# Reshaping an antibody against a TfoX C-terminal domain

The target was a TfoX C-terminal domain-containing protein from the Bacteroidota/Chlorobiota group.

Target sequence: MSKKKIKNTALQKIKNLGPVSTIWLNSIDVHTIDDIKKLGPIVIYHMLKAHGYNVNILMVYALQGAIMDCHWNEIPDKLKKEFQKEIKNNSMKFI

Starting antibody Fv: VH: EVQLQQSGAELVRAGSSVKMSCKASGYTFTDHIMNWVKQRPGQGLEWIGYIITSNGRTKYNEKFKGKTTLTVDKSSSTAYMQLRSLTSEDSAVYFCARKAKLFEDGSLNYWGQGTTLTVSS VL: DIQMTQTTSSLSASLGDRVTISCRASQDIYGGLNWYQQKPDGTVKLLIYYANNLASGVPSRFSGSGSGTDYSLTISNLEQEDIATYFCQQLLEDPYTFGGGTKLEIK

A model of the two together, with the target as the first chain:
């Protein structure tokens, strides 16, 4: 069944996302904004890293902005700080 | 081909205002934000702020609030920066810069050629 | 505000050299850092995005590395066209500050 692989264009039209990020998300079976909302930015970030992609905290911001329909620069500062803390703590957990 | 064409050099008197432009071509103007950057001679680069071209919302570096006004004209795909109450400290080259979307091809991160502003006493 | 420090303001090197330009952030920026090249004519272009990703059309002799607060730009096999000033910029939070720049000259 290859129907999952043909709809990457939907993601690249979403704010903060484009052709490259769409290909990366599709490779971990993330195809829709609902998939992004279900998994959340932190889980997706870890899945992308585990898949060998060179992502950083800005991918978390991009995904959260996609959920909120805002530019990633405009995510509330409190939320950015929470993400920073979560990634730092989780990185130490997985060492 | 993405291009950011900035307006020509300005020589202005202290105390006056100046408005410079940045005309975009080769892409959908409203899909990206426009940043502005200051470079004084012998000094580094300073981020002034950005404007969201689709809706006109701005964010300013606190240092430049009250000095700077960013606007856009969507019909001409042009961003503007106005500087007011000019002093010699405002003499610099000013760049507009469009940033690529995150984790996209870096070739989409384009800078204008710069506008040189000279403020005379 | 996050301060970005490039302690070396000027660097002389010979053609073919390997040079490394350093950039330090006042706090962890989680790899949210770009490197820019400004040619003597004033034109600016992106070299490296997000610490270690080579921008399209940039020669492979350029590379970026680092994490946390410490980042580096490396130019292997220095060429005449690499005469420029190199700036880092943090992307983590506004104001999106730049380093002071490192001017690279051929001796």
């Amino acid at each position: 069944m290859s129907k999952k692989k043909i709809k990457n264009t939907a993601l690249q039209k979403i704010k903060n996302l484009g052709p490259v990020s769409t290909i990366w998300l599709n490779s971990i079976d993330v195809h829709t904004i609902d998939d992004i909302k279900k998994l959340g930015p932190i889980v997706i970030y870890h899945m992308l890293k585990a898949h060998g992609y060179n992502v950083n905290i800005l991918m978390v911001y991009a995904l959260q902005g996609a959920i909120m329909d805002c530019h990633w620069n405009e995510i509330p500062d409190k939320l950015k700080k929470e993400f920073q803390k979560e990634i730092k703590n989780n990185s130490m957990k997985f060492i | 081909e993405v291009q950011l064409q900035q307006s020509g050099a300005e020589l202005v008197r202290a105390g006056s205002s100046v408005k410079m432009s940045c005309k975009a071509s080769g892409y959908t103007f409203t899909d990206h934000i426009m940043n502005w950057v200051k470079q004084r001679p012998g000094q580094g680069l300073e981020w002034i702020g950005y404007i969201i071209t689709s809706n006109g919302r701005t964010k300013y570096n606190e240092k430049f609030k009250g000095k700077t006004t960013l606007t856009v004209d969507k019909s001409s795909s042009t961003a503007y920066m106005q500087l007011r109450s000019l002093t010699s400290e405002d003499s610099a080259v000013y760049f507009c810069a469009r940033k690529a979307k995150l984790f996209e091809d870096g070739s989409l991160n384009y800078w204008g050629q710069g506008t040189t502003l000279t403020v005379s006493s | 505000d996050i301060q970005m420090t490039q302690t070396t303001s000027s660097l002389s090197a010979s053609l073919g050299d390997r040079v490394t330009i350093s950039c330090r952030a006042s706090q962890d920026i989680y790899g949210g850092l770009n490197w820019y090249q400004q040619k003597p004519d004033g034109t600016v272009k992106l070299l490296i995005y997000y610490a270690n990703n080579l921008a399209s059309g940039v020669p492979s002799r350029f590379s970026g590395s680092g994490s946390g607060t410490d980042y580096s730009l490396t130019i292997s096999n220095l060429e005449q066209e690499d005469i420029a000033t190199y700036f880092c910029q943090q992307l983590l939070e506004d104001p999106y500050t730049f380093g002071g720049g490192t001017k690279l000259e051929i001796k």

Numbering runs sequentially along each chain. Binder residues carry a VH or VL label, and unlabelled residues belong to the target. Every structure and binding outcome here was computed, not measured.

The site was largely helical. In the starting model, VH L102 and VH F103 of CDR-H3 lay against a hydrophobic patch including W24, V55, L58, M59 and W72, while VH E104 hydrogen-bonded to the G18–S21 stretch. CDR-H2 met N73 and E74, and the VL loops reached N54–L58, Y61, N73, K81 and Q84.

## Design 1: VH I33→Q and VH I52→L

Compared with the starting antibody, these substitutions produced looser predicted binding. VH I33 in CDR-H1 had rested against H71, and VH I52 in CDR-H2 against E74. The variant could not be placed reliably, so either the added polarity or the altered branching may have been responsible.

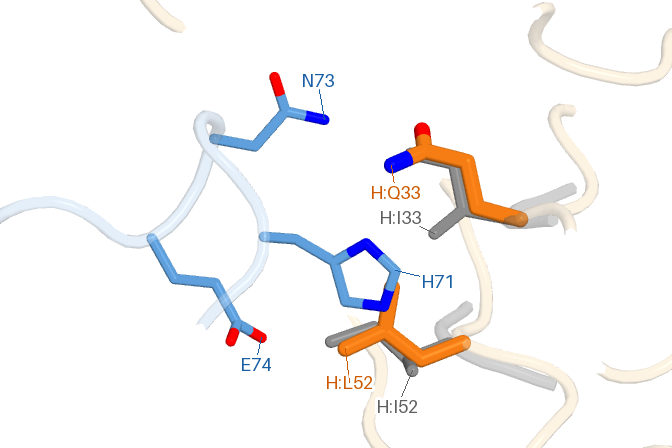
VH I33→Q and VH I52→L near H71, N73 and E74, with old side chains gray, new ones orange and target residues blue. Dashes in these pictures mark polar contacts in a single prediction; the text goes by what most predictions agree on, which may be fewer bonds.

## Design 2: VL G31→L

Judged against the running best, this variant's predicted hold was looser. VL G31 in CDR-L1 had hydrogen-bonded to N56 through its backbone, and leucine left no trustworthy model of the complex. A bulky hydrophobic group may fit poorly beside that polar contact.

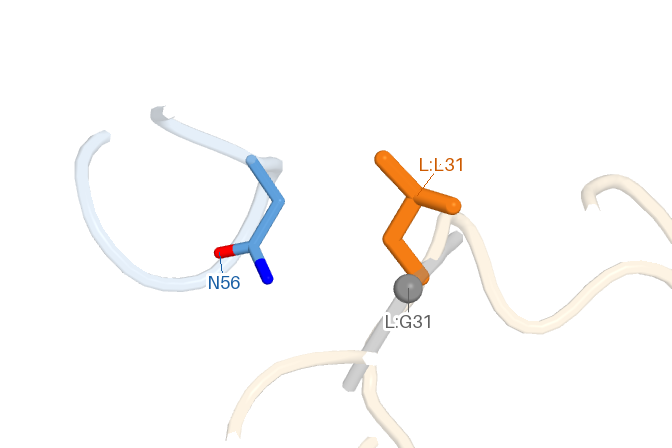
VL G31→L beside N56.

## Design 3: VL G32→A and VL Y50→W

Predicted affinity went up sharply. VL G32 had only grazed N56 and L58, whereas alanine's methyl group packed against L58. In CDR-L2, tryptophan extended the tyrosine's contact with L58 to V55, N56 and M59. Both covered hydrophobic surface, so either could have supplied the gain. The pair became the running best.

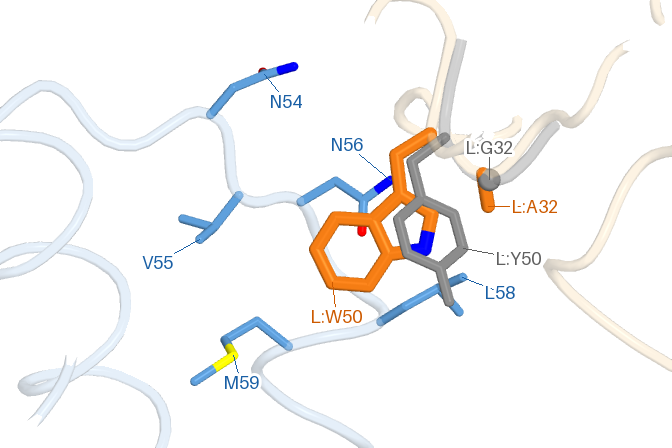
VL G32→A and VL Y50→W along N54, V55, N56, L58 and M59.

## Design 4: VL A32→V and VL W50→L

After these substitutions, the binder was predicted to hold on far more loosely than the running best. Both positions had touched L58, but now no dependable arrangement emerged. Valine may have crowded a small space, or leucine may have been a poor stand-in for a flat ring.

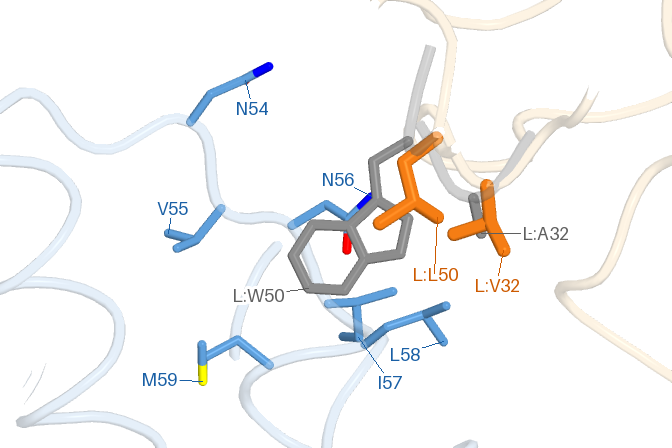
VL A32→V and VL W50→L facing the N54–M59 stretch.

## Design 5: VH Y50→K and VH E104→V

Taken together, these appeared to disfavor predicted binding strongly. VH Y50 in CDR-H2 had lain against N73 and E74 and hydrogen-bonded to E74, while VH E104 touched P19. An aromatic ring and a carboxylate vanished at once, and without a reliable complex their costs could not be separated.

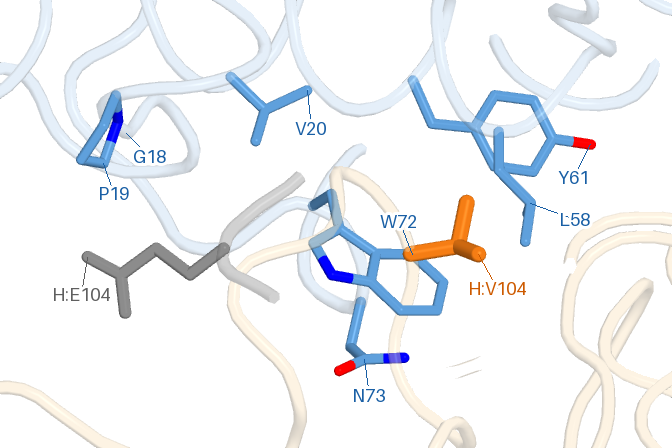
VH E104→V, with the variant overlaid on the earlier design's pose, shown with target residues including G18, P19 and V20.

## Design 6: VL W50→Y and VL N52→F

Once these were introduced, the modelled interaction weakened. VL Y50 kept only L58 from the tryptophan's footprint, although VH F103 picked up V55 and L58. In CDR-L2, VL N52 had hydrogen-bonded to N54, which phenylalanine merely brushed. Losing that polar partnership was a plausible cause, though it was not tested alone.

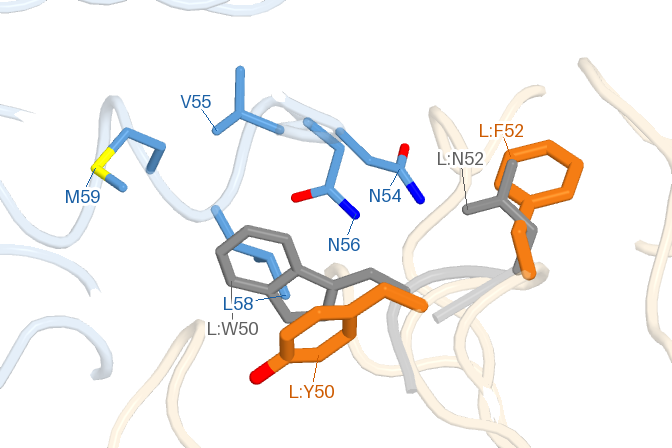
VL W50→Y and VL N52→F near N54, V55, N56, L58 and M59.

## Design 7: VH L102→V and VL G31→H

Compared with the running best, this pair produced much looser predicted binding, with no credible docking. VH L102 had reached L58 and W72, and VL G31 had made its backbone bond to N56. Valine's shorter reach or histidine's bulk could have been at fault.

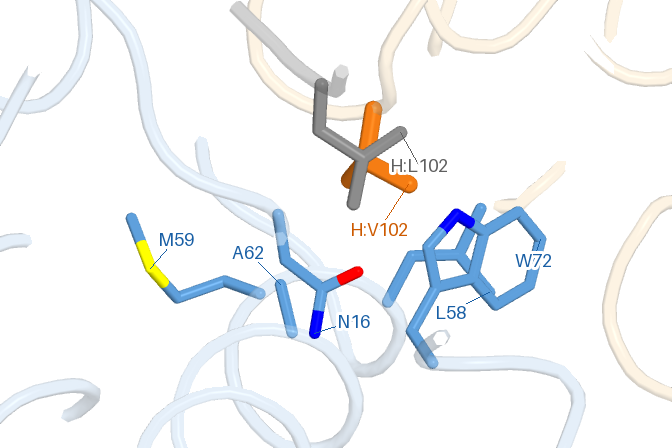
VH L102→V near L58, M59, A62 and W72.

## Design 8: VL G31→D and VL Y96→F

Judged against the running best, the predicted hold was far firmer. Aspartate preserved the backbone bond to N56, so this position did not require glycine. In CDR-L3, VL Y96 had hydrogen-bonded to N73, while phenylalanine packed against both W72 and N73.

N73 also gained hydrogen bonds from VH Y50 and VL D94. Removing the hydroxyl may have freed it for these partners, but neither substitution was isolated. Both were carried forward.

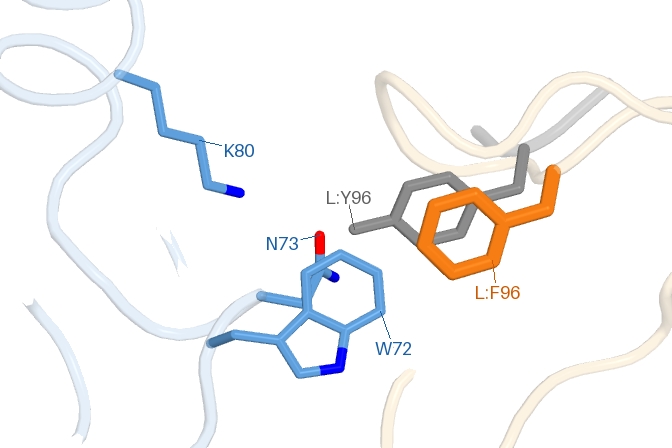
VL Y96→F beside W72 and N73.

## Design 9: VH K101→N

Predicted affinity stayed about the same. This CDR-H3 lysine had hydrogen-bonded to the Q12 backbone and leaned on N16 and L17, whereas asparagine scarcely reached N16. Those contacts apparently contributed little, and the running best was kept.

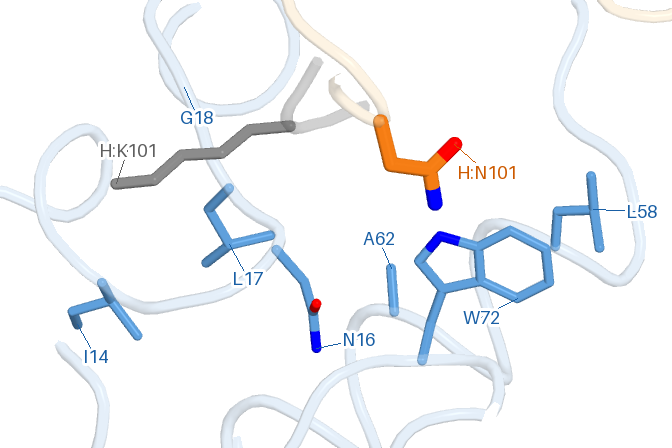
VH K101→N near I14, N16, L17 and G18.

## Design 10: VH F103→Y

After this substitution, the binder was predicted to hold on about as tightly as the running best. Tyrosine still lay against V20, S21 and W24, but lost M59 and a backbone-to-backbone hydrogen bond with V20. The retained ring seemed sufficient, and the substitution was not adopted.

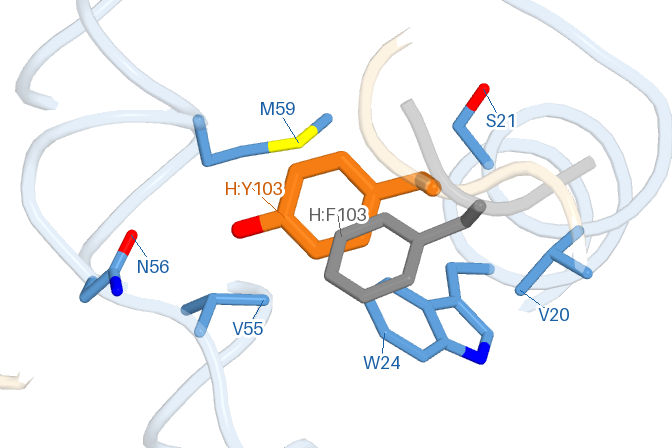
VH F103→Y among V20, S21, W24 and M59.

## Design 11: VH Y50→F and VH D105→N

Together, these appeared to disfavor predicted binding heavily, leaving no reliable complex. Phenylalanine lacked the hydroxyl suited to VH Y50's hydrogen bonds with N73 and E74. VH D105 had only skimmed V20, making the hydroxyl the likelier loss, although removing a charge could have disturbed CDR-H3.

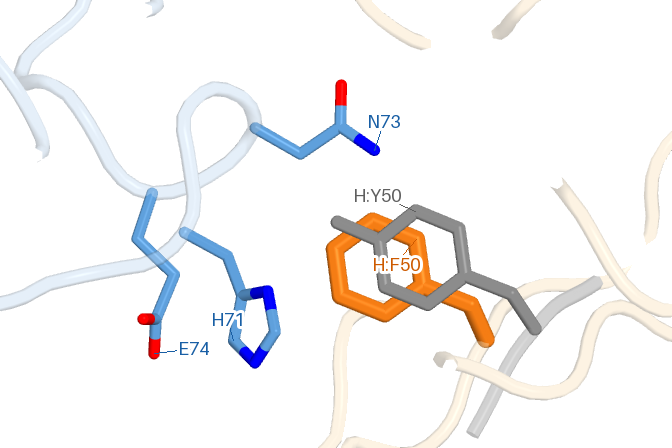
VH Y50→F beside H71, N73 and E74.

## Design 12: VH Y50→I and VH F103→Y

Once these were introduced, the modelled interaction weakened greatly. Isoleucine touched N73 but formed neither of VH Y50's hydrogen bonds, and VH Y103 retained V20 and W24. The binder shifted, breaking the contacts of VL D94 with N73 and VL F96 with W72. Since VH F103→Y alone had been neutral, VH Y50→I was the probable cause.

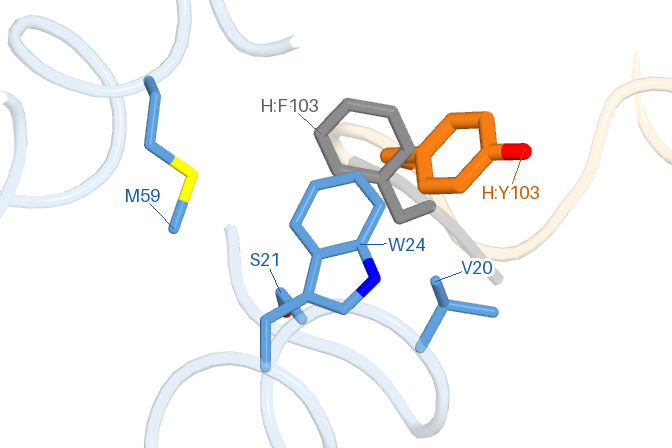
VH F103→Y near V20, S21, W24 and M59.

## Design 13: VH Y50→R and VH K99→W

This pair produced much looser predicted binding than the running best. Arginine kept a hydrogen bond to N73 but lost E74, despite their opposite charges. In CDR-H3, tryptophan reached W72 where VH K99 had made no lasting contact. Meanwhile VH F103 left W24, and VL D28 lost its salt bridge to K88. The new side chains may have unsettled the wider fit.

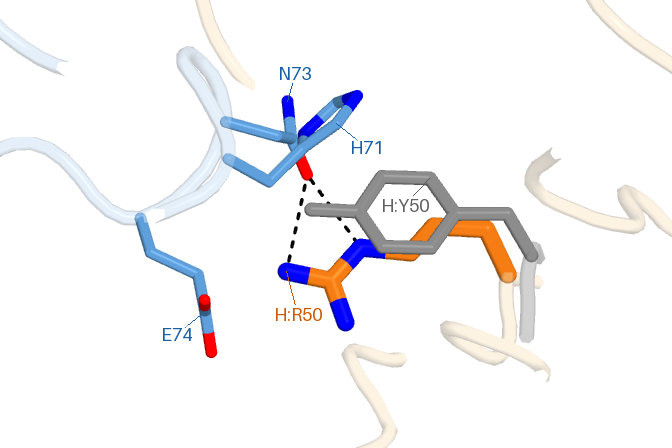
VH Y50→R beside H71, N73 and E74.

## Design 14: VL W50→Y

Judged against the running best, this variant's predicted hold was firmer, and it was carried forward. Tyrosine touched only L58, giving up V55, N56 and M59. However, VH F103 gained N56 and L58 as it left S21, and VH E104 gained G18. The smaller ring may have made room for CDR-H3.

In hindsight, this pointed to VL G32→A as the useful part of design 3 and VL N52→F as the harmful part of design 6, though the surrounding sequences differed.

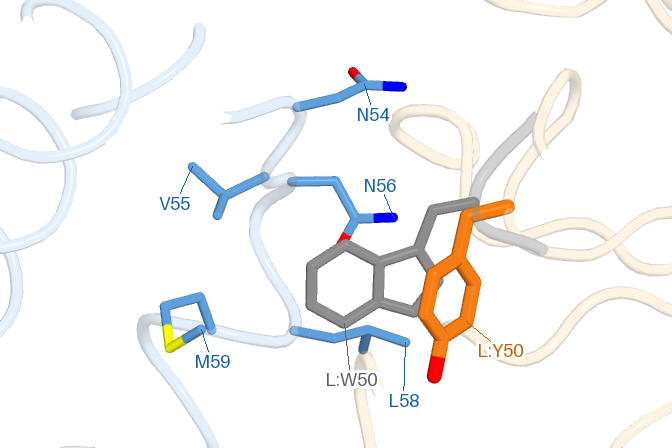
VL W50→Y near N54, V55, N56, L58 and M59.

## Design 15: VH F103→M and VL N53→H

Predicted affinity went down steeply. VH F103 had spanned W24, V55, N56, L58 and M59, whereas methionine touched just S21 and W24. In CDR-L2, histidine pressed more closely on N54 than VL N53 had. The flexible methionine may have filled the patch less well than a ring, but the histidine could also have contributed.

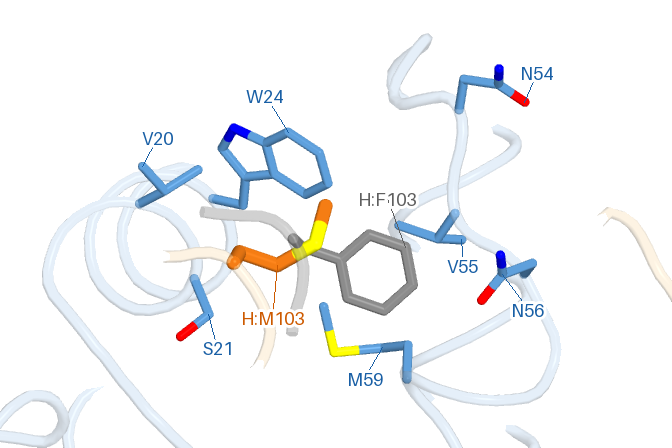
VH F103→M near S21, W24, V55, N56 and M59.

## Design 16: VH L102→K

After this substitution, the binder was predicted to hold on about as tightly as the running best, which was retained. Lysine left L58 and W72 for N16, L17 and G18. VH F103 and VH E104 gained hydrogen bonds to that loop's backbone, perhaps offsetting the bonds to N73 lost by VH Y50 and VL D94.

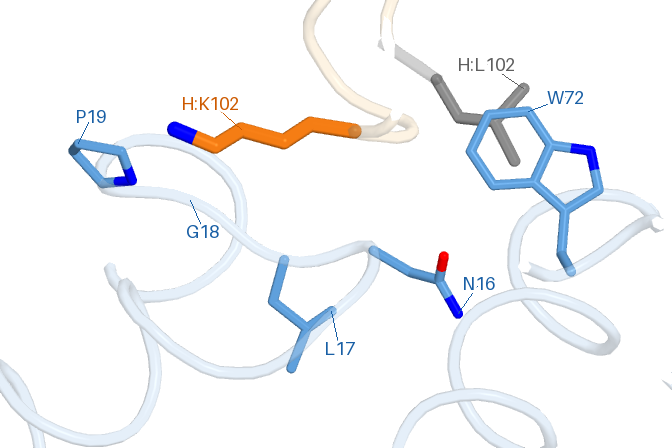
VH L102→K, with the old binder overlaid on the new pose, near N16–P19 and W72.

## Design 17: VH K101→H

Taken on its own, this appeared neutral for predicted binding and was not kept. Lysine had hydrogen-bonded to the L17 backbone, while histidine only glanced off N16, L17 and G18. As in design 9, the lysine's contacts seemed dispensable.

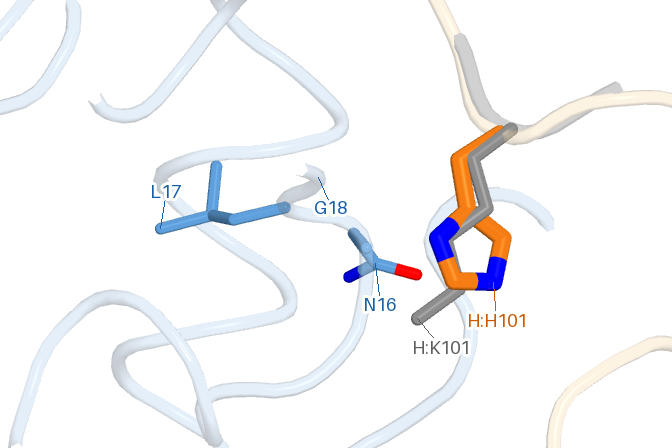
VH K101→H beside N16, L17 and G18.

## Design 18: VH L102→Y and VL Y50→P

Once these were introduced, the modelled interaction weakened. VH Y102 moved from L58 and W72 to L17, G18 and P19, while VL P50 still touched L58. VH F103 lost V55 and N56, and VH Y50 lost its bond to N73. Lysine had made a similar move at no net cost, so the tyrosine's bulk or proline's backbone constraint may have made the difference.

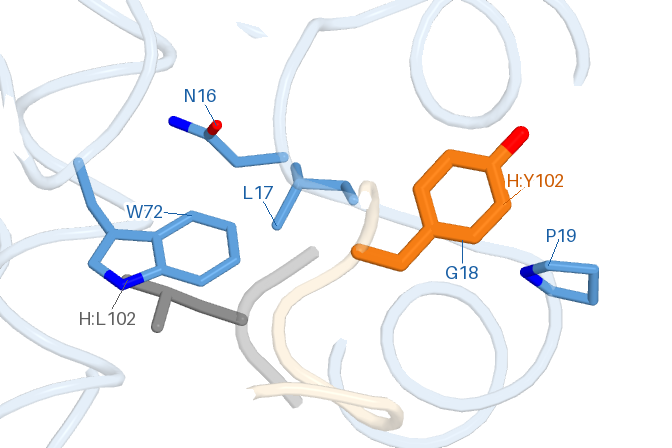
VH L102→Y, with the old binder overlaid on the new pose, near N16–P19 and W72.

## What this target wants

The best overall was design 14, with a confidently modelled interface and far stronger predicted binding than the start. It differed from the start only by VL G31→D, VL G32→A and VL Y96→F.

Final sequence: VH: EVQLQQSGAELVRAGSSVKMSCKASGYTFTDHIMNWVKQRPGQGLEWIGYIITSNGRTKYNEKFKGKTTLTVDKSSSTAYMQLRSLTSEDSAVYFCARKAKLFEDGSLNYWGQGTTLTVSS VL: DIQMTQTTSSLSASLGDRVTISCRASQDIYDALNWYQQKPDGTVKLLIYYANNLASGVPSRFSGSGSGTDYSLTISNLEQEDIATYFCQQLLEDPFTFGGGTKLEIK

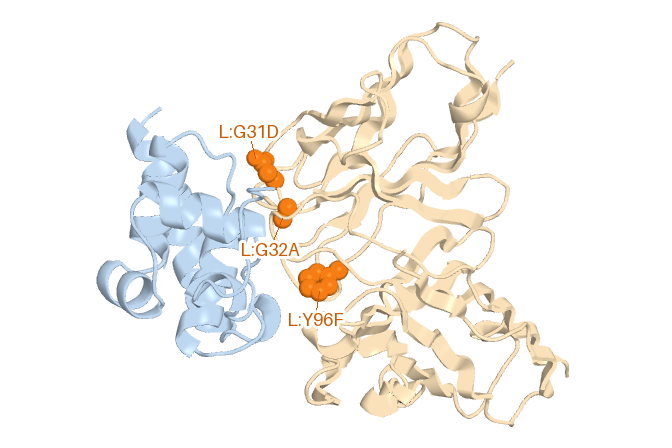
The whole final complex, with the target pale blue, the binder pale orange and side chains that differ from the start as orange spheres.

The predictions favored an aromatic ring at VH 103 over the W24–M59 patch, with alanine at VL 32 and tyrosine at VL 50 against L58. Around W72, N73 and E74, they favored phenylalanine at VL 96, aspartate at VL 94 and a hydrogen-bonding tyrosine at VH 50. Every design replacing that tyrosine fared much worse, though each carried a second substitution.

The preferred model also kept polar partners around the edge: VH E104 at V20 and S21, VL N52 at N54, and salt bridges from VH R57, VL E93 and VL D28 to E74, K81 and K88, respectively. VH 101 tolerated asparagine or histidine, and VH 102 accepted lysine with a rearranged interface.

The predictions argued against bulky side chains at VL 31, where aspartate fitted, and against giving up the ring at VL 50. They also cautioned against maximizing one residue's reach, since tryptophan there touched more of the target yet was ultimately predicted to bind less well than tyrosine.